# Residue replacements in a minibinder against a GNAT family acetyltransferase

The target was a GNAT family N-acetyltransferase from Cytophagales.

Target sequence: MELPEKESQLVISSQIRMLNDNDKIPYNLLLDADPSKKLVDSYLSSGETYLTVIENETIGVCVLVTVNSETIEIKNLAVAENMRGQGIGTRMIKNSFQIAKQKGYKTILIATSTPNIGPLYLYQKMGFEYDYLVKHYFDSNINNYNEPLFDHGIKCNHLIVLSKRL

Starting binder sequence: MRDPEDMTRDELVALLREMIQKGQHAAIGASEDIDTDDMTVAEVKALAIEKVNTADTETLVRFVDHLRRR

The predicted pose of the binder on its target:
Amino acid sequence: MELPEKESQLVISSQIRMLNDNDKIPYNLLLDADPSKKLVDSYLSSGETYLTVIENETIGVCVLVTVNSETIEIKNLAVAENMRGQGIGTRMIKNSFQIAKQKGYKTILIATSTPNIGPLYLYQKMGFEYDYLVKHYFDSNINNYNEPLFDHGIKCNHLIVLSKRL
Amino acid sequence: MRDPEDMTRDELVALLREMIQKGQHAAIGASEDIDTDDMTVAEVKALAIEKVNTADTETLVRFVDHLRRR
Repeated sequence: MELPEKESQLVISSQIRMLNDNDKIPYNLLLDADPSKKLVDSYLSSGETYLTVIENETIGVCVLVTVNSETIEIKNLAVAENMRGQGIGTRMIKNSFQIAKQKGYKTILIATSTPNIGPLYLYQKMGFEYDYLVKHYFDSNINNYNEPLFDHGIKCNHLIVLSKRL
Repeated sequence: MRDPEDMTRDELVALLREMIQKGQHAAIGASEDIDTDDMTVAEVKALAIEKVNTADTETLVRFVDHLRRR
């Protein structure tokens, strides 16, 4: 089991950079994090997308979207399944803090389903706090989620939004 | 910023081409039944530009309104 604060050699060799015209859009990662292609395509158009790359292979994605002049949101965050547990997600989130600070934002948000315990633990460890709940966010009639979603066998009904002061 | 209803077709096309180059390409592509999953960003931009070049003025107005609401 990898300790939370120790980076693997793979994390050290990874590079985080913006998506460019020669890249394929990493839908396999984006849809793993958010299975609504309609929502993903919407915020890809309004956001800045960062890739985490090892040896020319995209193994992570992070999409940042401005909420307002003071607040930016991590709208999508994913690490390839075979690369999880090595601190890559932590590095991607820390990079987003630096980007947000450099751009002058005062607050960064992240949101996930209420039963998504692993990410909720990670986000709080990184200094995010629970902020507000969006009840019934995953209802198919509201946000274009065509099928019920489950995390750890628990139905995803609500979105929990967390915030961090930068 | 001008109301798209008051723009000529040529002005709308020029505006939309600029918006696509700045990253507004996926929303236009997503509004169609075309699978873009294996396309590069450049390929999706080219598809969006082709849609803009062939659309009527009313459709172009709707594209601008849609993209500005984001």

All structures and changes in binding described here were computational predictions, not laboratory measurements.

## 1. K45H

The binder replacement K45H decreased predicted affinity. In helix 3 of the starting binder, K45 formed a salt bridge with target D21, whereas the variant could not be placed reliably on the target. Histidine is shorter than lysine and mostly uncharged at neutral pH, so it probably could not sustain that pairing. The starting binder remained the working design.

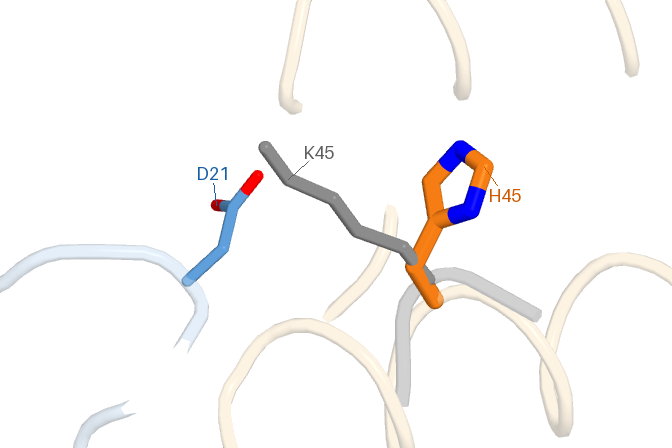
K45H beside target D21, with the old side chain in gray, the new one in orange and the target residue in blue. The close-ups each come from a single predicted structure, whose polar contacts are dashed; the description keeps to bonds found in a majority of the models.

## 2. A30K, D37W, M39Q and K45R

The design combining A30K, D37W, M39Q and K45R ranked lower and was discarded. Binder A30 had lain at the edge of target D41, and loop residues D37 and M39 had both brushed target I25 and nearby residues. Although arginine preserved the positive charge that had paired with target D21, the variant's binding mode was uncertain, and no single replacement could be blamed.

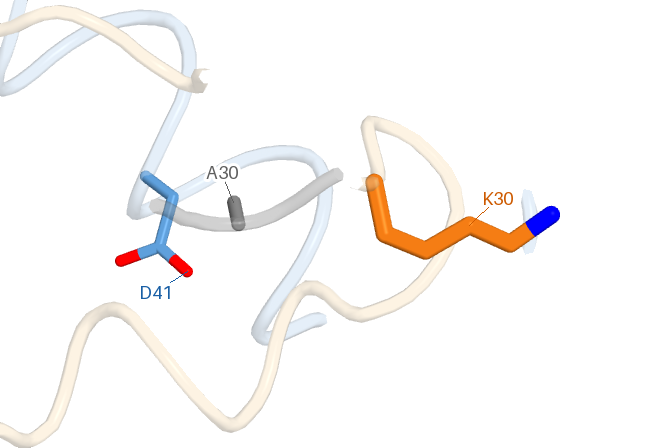
A30K near target D41, with the variant superimposed on the earlier design's pose.

## 3. G23N

G23N produced a predicted gain and entered the working design. The binder's loop glycine had made only marginal contact with target L44 and S45, and the asparagine formed no consistent contact at all. The contacts therefore did not explain the gain, although replacing a flexible glycine may have altered the loop leading into helix 2.

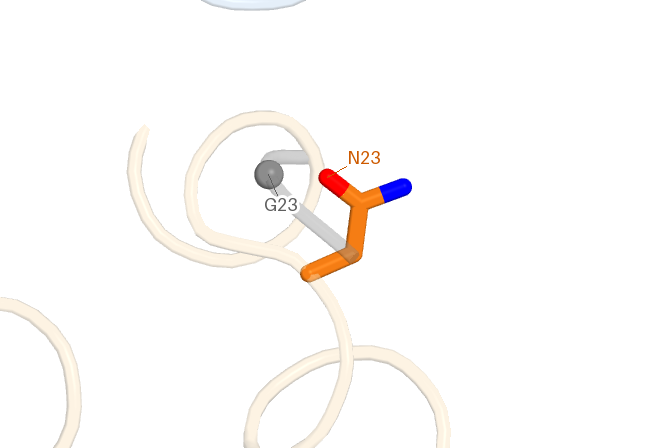
G23N, with no target residue near enough to be shown.

## 4. H25Y and D37T

With H25Y and D37T together, predicted affinity increased, and both were kept. In helix 2, binder H25 had rested against target G47 and hydrogen-bonded to its backbone; the tyrosine instead lightly contacted target L19, I25 and S45. Loop position 37 exchanged slight contacts with target Y27 and K37 for one with I25.

Meanwhile, binder A26 settled against target L44, and the backbones of A26 and A27 gained hydrogen bonds to target S45. This closer seating of helix 2 may have explained the gain, but neither replacement was tested alone.

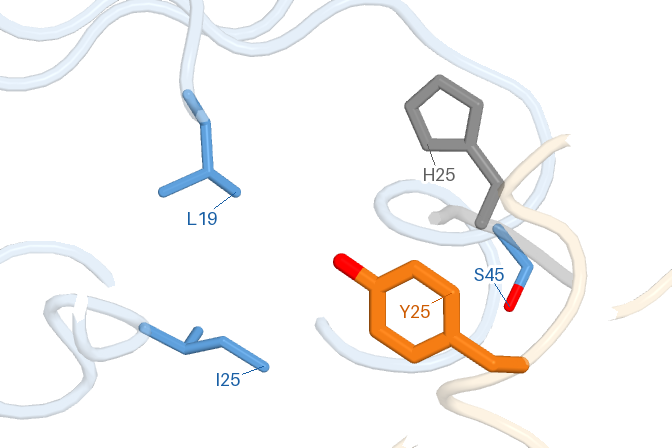
H25Y with target L19, I25 and S45, with the previous binder superimposed on the new pose.

## 5. M19R

The M19R design was expected to be a weaker binder and was set aside. Neither side chain at this helix 1 position engaged the target consistently. Elsewhere, binder T36 gained a hydrogen bond to target Y27, but A26 and A27 lost their backbone hydrogen bonds to target S45. Exchanging a hydrophobic residue for a charged one may have disturbed helix 2 indirectly.

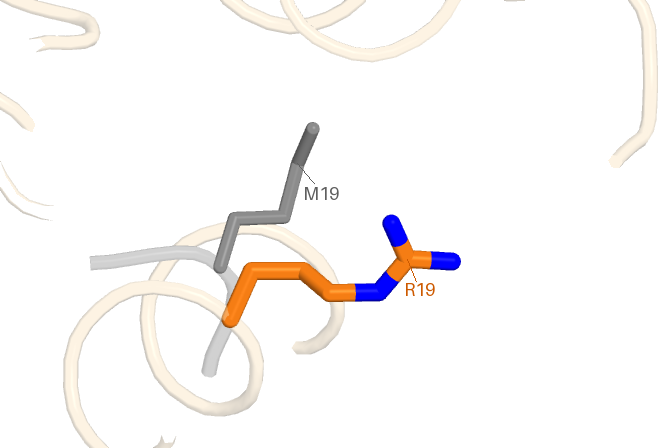
M19R, with no target residue within drawing range.

## 6. M19R and A27M

Pairing M19R with A27M gave a predicted loss, and neither was kept. Binder position 19 again had no stable target contact. A27 had hydrogen-bonded through its backbone to target S45, whereas methionine made no lasting contact. Binder A26 also lost its packing against target L44, as did V44 against target I25. Because M19R was unfavorable alone, the contribution of A27M remained unclear.

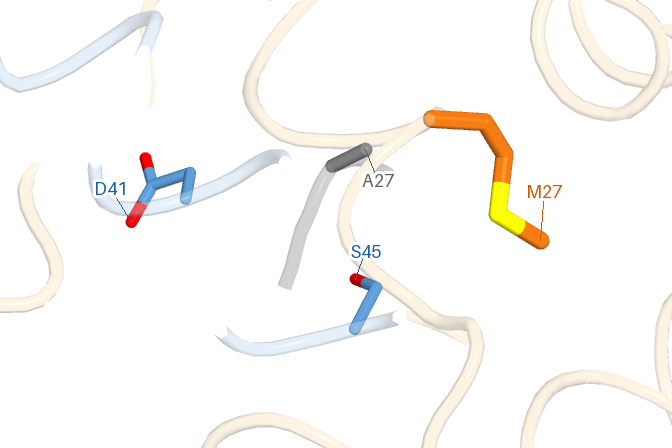
A27M with target D41 and S45.

## 7. A46R

A46R left predicted affinity essentially unchanged and was not adopted. Although it followed binder K45 in helix 3, position 46 had no persistent target contact as either alanine or arginine. The added positive charge apparently found no partner.

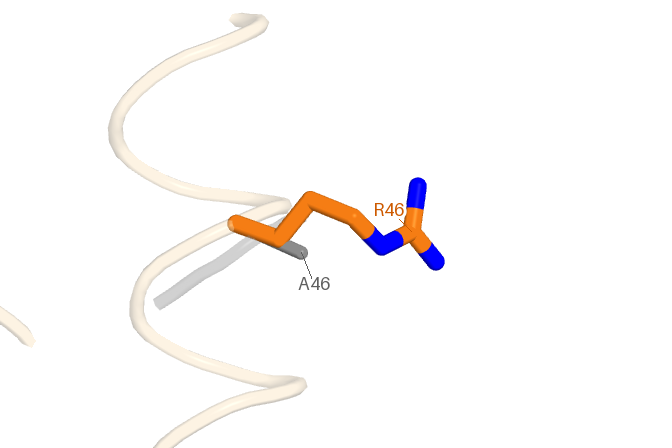
A46R, with no target residue close enough to appear.

## 8. T36G

The T36G design ranked about level with the working design, which was retained. Both threonine and glycine at this loop position only grazed target Y27 and K37. The binder shifted, however: its Q24 gained a hydrogen bond to the backbone of target L19, while its A26 lost contacts with target D41, L44 and S45. These changes may have offset one another.

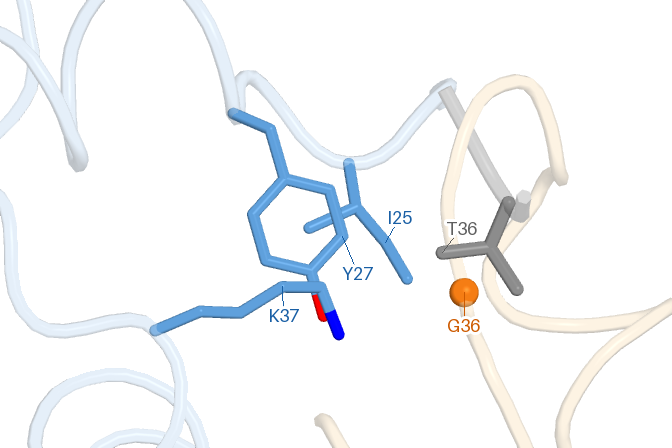
T36G with target I25, Y27 and K37.

## 9. A26I

A26I brought no clear predicted gain or loss and was not carried forward. Binder A26, in helix 2, had packed against target D41 and L44. The larger isoleucine kept both contacts and reached target I25, but the backbone hydrogen bonds from positions 26 and 27 to target S45 disappeared, as did packing between binder V44 and target I25. The added hydrophobic contact seemed only to compensate.

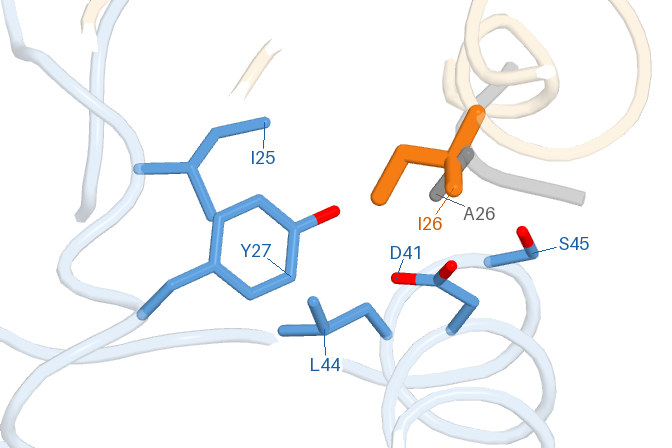
A26I among target I25, Y27, D41, L44 and S45.

## 10. A26L

Predicted affinity stayed about the same with A26L, so the working design kept alanine. Leucine lay against target I25 and L44 but lacked alanine's contact with target D41 and its backbone hydrogen bond to S45. Binder V44 again lost target I25. Both larger side chains thus appeared to redistribute contacts without a net benefit.

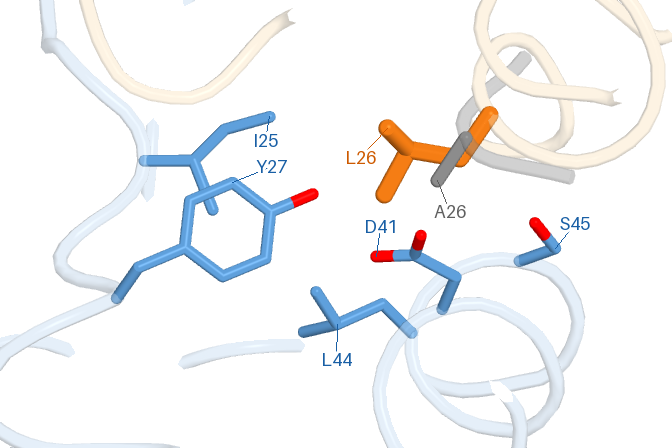
A26L among target I25, Y27, D41, L44 and S45.

## 11. T36F and V41I

T36F with V41I caused a large predicted loss, and the pair was dropped. In helix 3, binder V41 had nestled against target L19, N20, D21 and I25, with backbone-to-backbone hydrogen bonds to D21 and D23. Isoleucine retained all but the N20 contact. In the loop, F36 still skimmed target Y27 but no longer K37.

Binder A26 also lost its contacts with target L44 and S45, and V44 lost target I25. Extra bulk at either replaced position may have unseated these other parts of the interface.

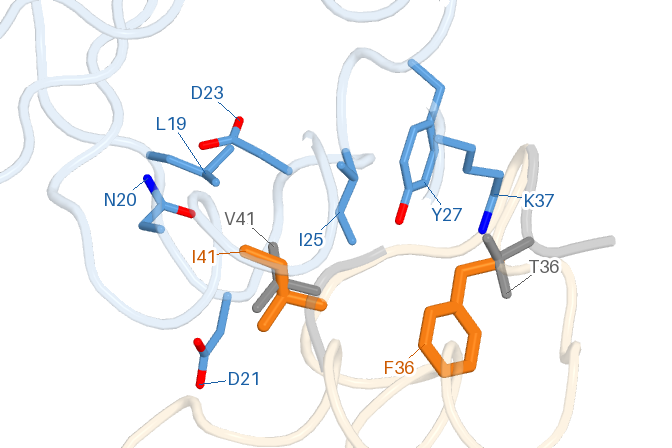
V41I and T36F with target L19, N20, D21, D23, I25, Y27 and K37.

## 12. V44Y

V44Y made little difference to predicted affinity and was not kept. Like valine, tyrosine at this helix 3 position contacted target I25, and its longer side chain added packing against target Y27 and a hydrogen bond to D41. Binder A26 lost its contact with target L44, which may have cancelled the benefit.

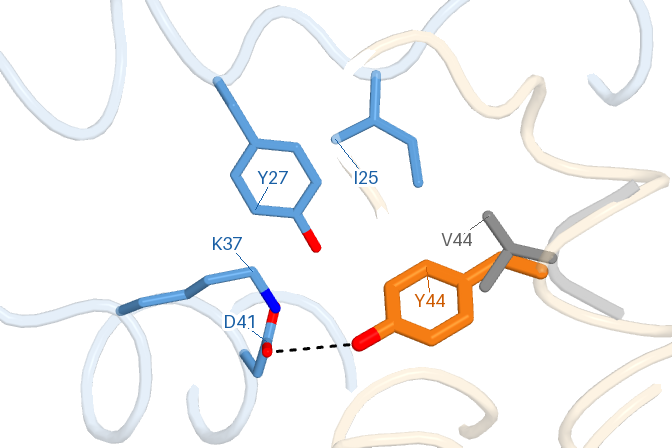
V44Y with target I25, Y27, K37 and D41.

## 13. Q24M, S31L, T40Y and K45E

The design carrying Q24M, S31L, T40Y and K45E ranked far lower and was discarded. In the working design, helix 2 residues Q24 and S31 were peripheral, loop residue T40 lay against target N22 and D23, and K45 formed the salt bridge with target D21. No dependable arrangement emerged for the variant. Repulsion between the new glutamate and target D21 was a plausible cause, but its effect could not be separated from the others.

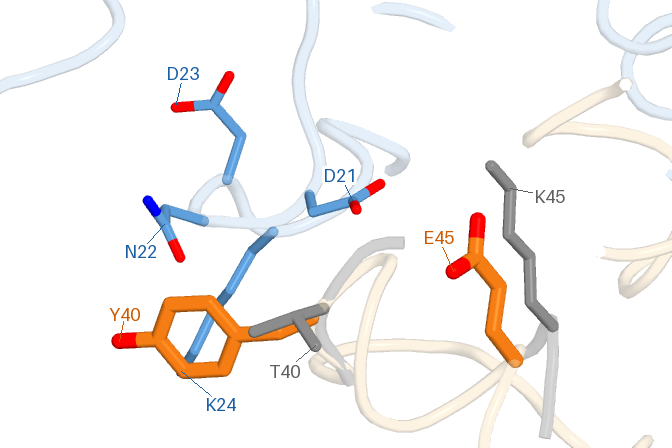
T40Y and K45E with target D21, N22, D23 and K24.

## 14. V41F

Predicted affinity decreased sharply with V41F, and valine was retained. Binder V41 had combined packing against target L19, N20, D21 and I25 with hydrogen bonds between the two backbones. With phenylalanine, the binder's position on the target became uncertain. The aromatic ring was probably too large for a site where the backbones approached so closely.

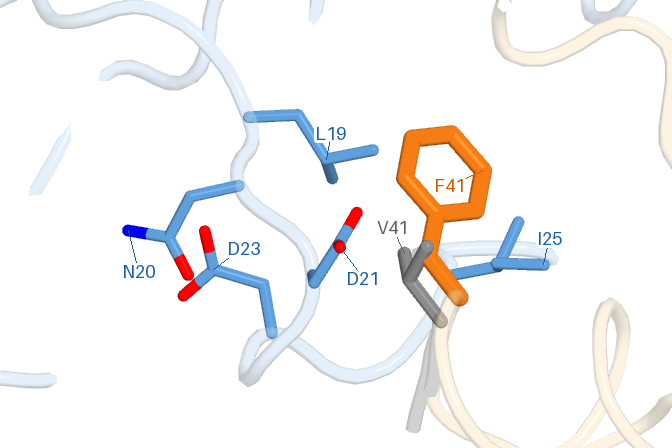
V41F with target L19, N20, D21, D23 and I25.

## 15. A30S

A30S was neutral for predicted affinity, leaving the working design unchanged. In helix 2, alanine had made glancing contacts with target Y27, K37 and D41. Serine hydrogen-bonded to Y27 and D41 and, through its backbone, to K37. These bonds may have done little more than repay the cost of removing water from the polar groups.

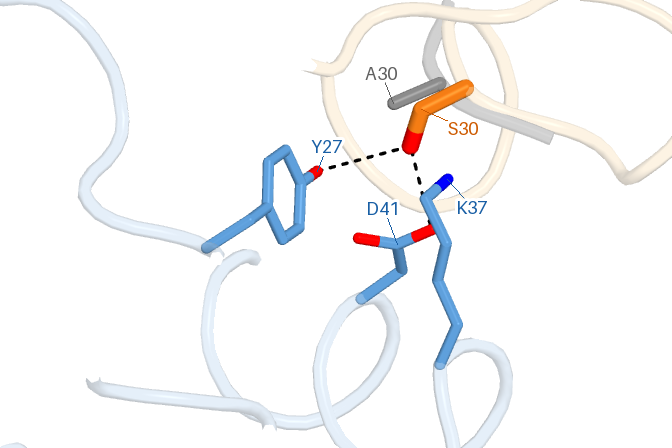
A30S with target Y27, K37 and D41.

## 16. Q24G, A26P, E32A and D33G

The design with Q24G, A26P, E32A and D33G was expected to be a stronger binder and became the working design. Binder P26 kept alanine's packing against target D41 and L44, and exchanged the backbone hydrogen bond to target S45 for packing. Binder N23 also came to rest against target S45, while V44 lost target I25. Position 24 remained marginal, and positions 32 and 33 had no stable target contacts before or after.

Proline may have stiffened the beginning of helix 2, and removing acidic residues may have eased repulsion from the target's aspartates. Neither possibility was tested separately.

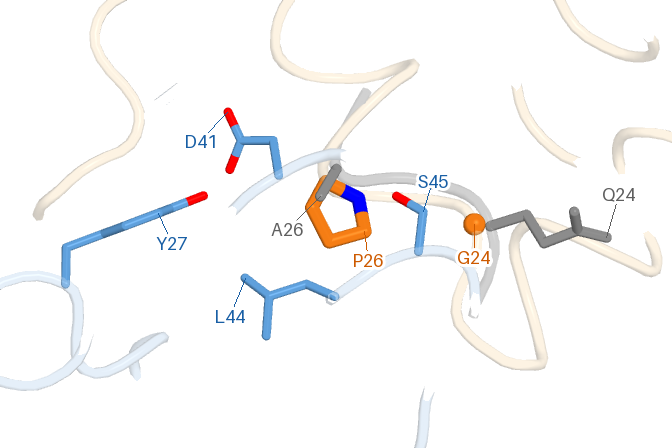
A26P and Q24G with target Y27, D41, L44 and S45.

## 17. N23F, A27S, D38N and M39F

Together, N23F, A27S, D38N and M39F led to a large predicted loss, and none was kept. Binder N23 had by now been lying against target S45 and S46 and hydrogen-bonding to the backbone of G47. Phenylalanine, whose side chain cannot form that bond, only brushed target L44 and S45. Binder S27 still hydrogen-bonded to target S45, and loop positions 38 and 39 kept their faint contacts. N23F was therefore the likeliest cause, although it was not isolated.

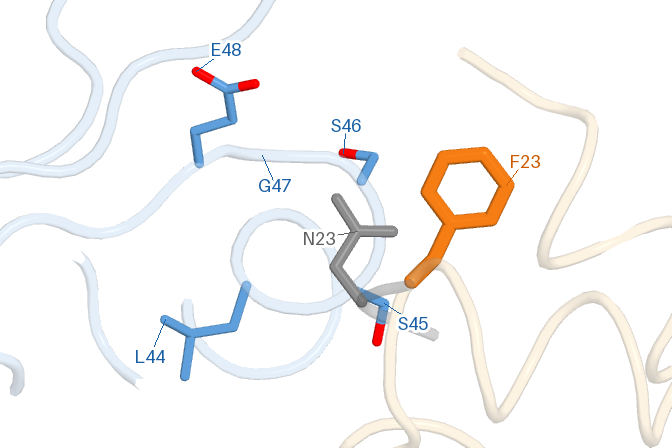
N23F with target L44, S45, S46, G47 and E48.

## 18. N23M and A27I

The design with N23M and A27I ranked far lower and was set aside. Both new side chains lay against target S45, but the hydrogen bonds from binder N23 to target G47 and from the A27 backbone to target S45 were gone. Binder K45 also lost its packing against target D21. Hydrophobic contact seemed a poor substitute for hydrogen bonding at this polar patch, though either replacement could have been responsible.

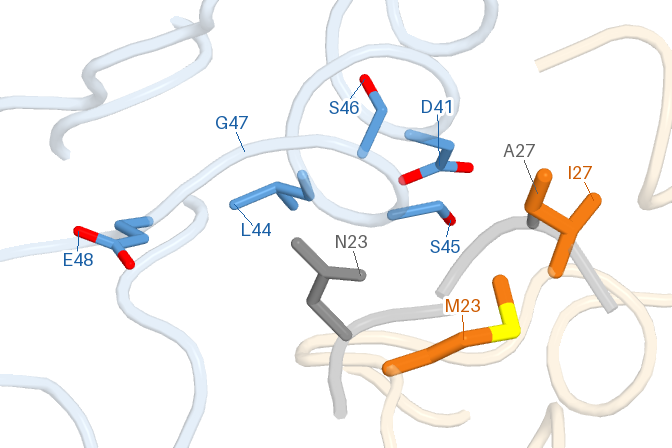
N23M and A27I with target D41, L44, S45, S46, G47 and E48.

## 19. H66A

H66A increased predicted affinity and was kept. The histidine, in binder helix 4, had only grazed target S42, and alanine had no consistent target contact. Elsewhere, binder T36 gained packing against target Y27 and hydrogen bonds to Y27 and K37. The benefit was probably indirect, with the smaller side chain allowing the loop around T36 to settle against the target.

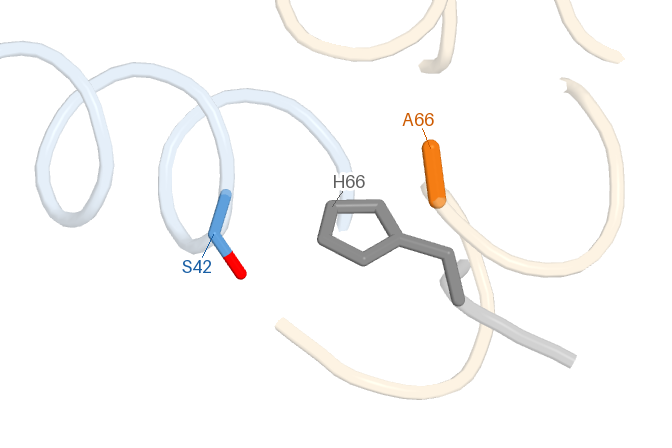
H66A near target S42.

## The final design and what the target favored

Design 19 was the best overall, ranking far higher than the starting binder, and its interface was predicted with confidence. It carried G23N, Q24G, H25Y, A26P, E32A, D33G, D37T and H66A.

Final binder sequence: MRDPEDMTRDELVALLREMIQKNGYPAIGASAGIDTTDMTVAEVKALAIEKVNTADTETLVRFVDALRRR

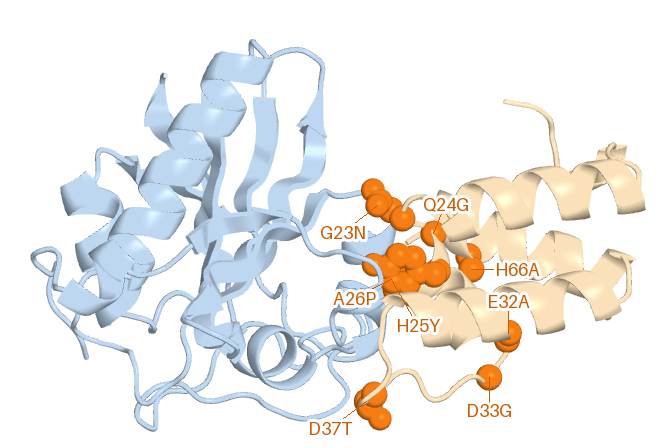
The final complex, with the target in pale blue, the binder in pale orange and the side chains that differ from the start as orange spheres.

The predictions favored a close fit between binder residues 39–45 and the target loop from L19 to I25. The backbones of binder M39, V41 and A42 hydrogen-bonded to those of target I25, D23 and D21, respectively. Binder T40 lay against target N22, D23 and K24, while Y25 and V44 covered the hydrophobic target I25. This region was best served by a compact valine at position 41 and a lysine at position 45 to pair with target D21.

Along target residues 41–47, the predictions favored a hydrogen-bonding asparagine at binder position 23, a nonpolar residue at 26 (proline in the best design) and a small alanine at 27, whose backbone bonded to target S45. Small polar loop residues completed the interface, with binder T36 engaging target Y27 and K37, and binder T37 resting against target K37.

The predictions disfavored phenylalanine at binder position 41, arginine at 19 and loss of the positive charge at 45, as well as the combinations that placed large hydrophobic side chains at 23 or 27. Extra contacts from larger or more polar residues at 26, 30 or 44 did not by themselves increase predicted affinity.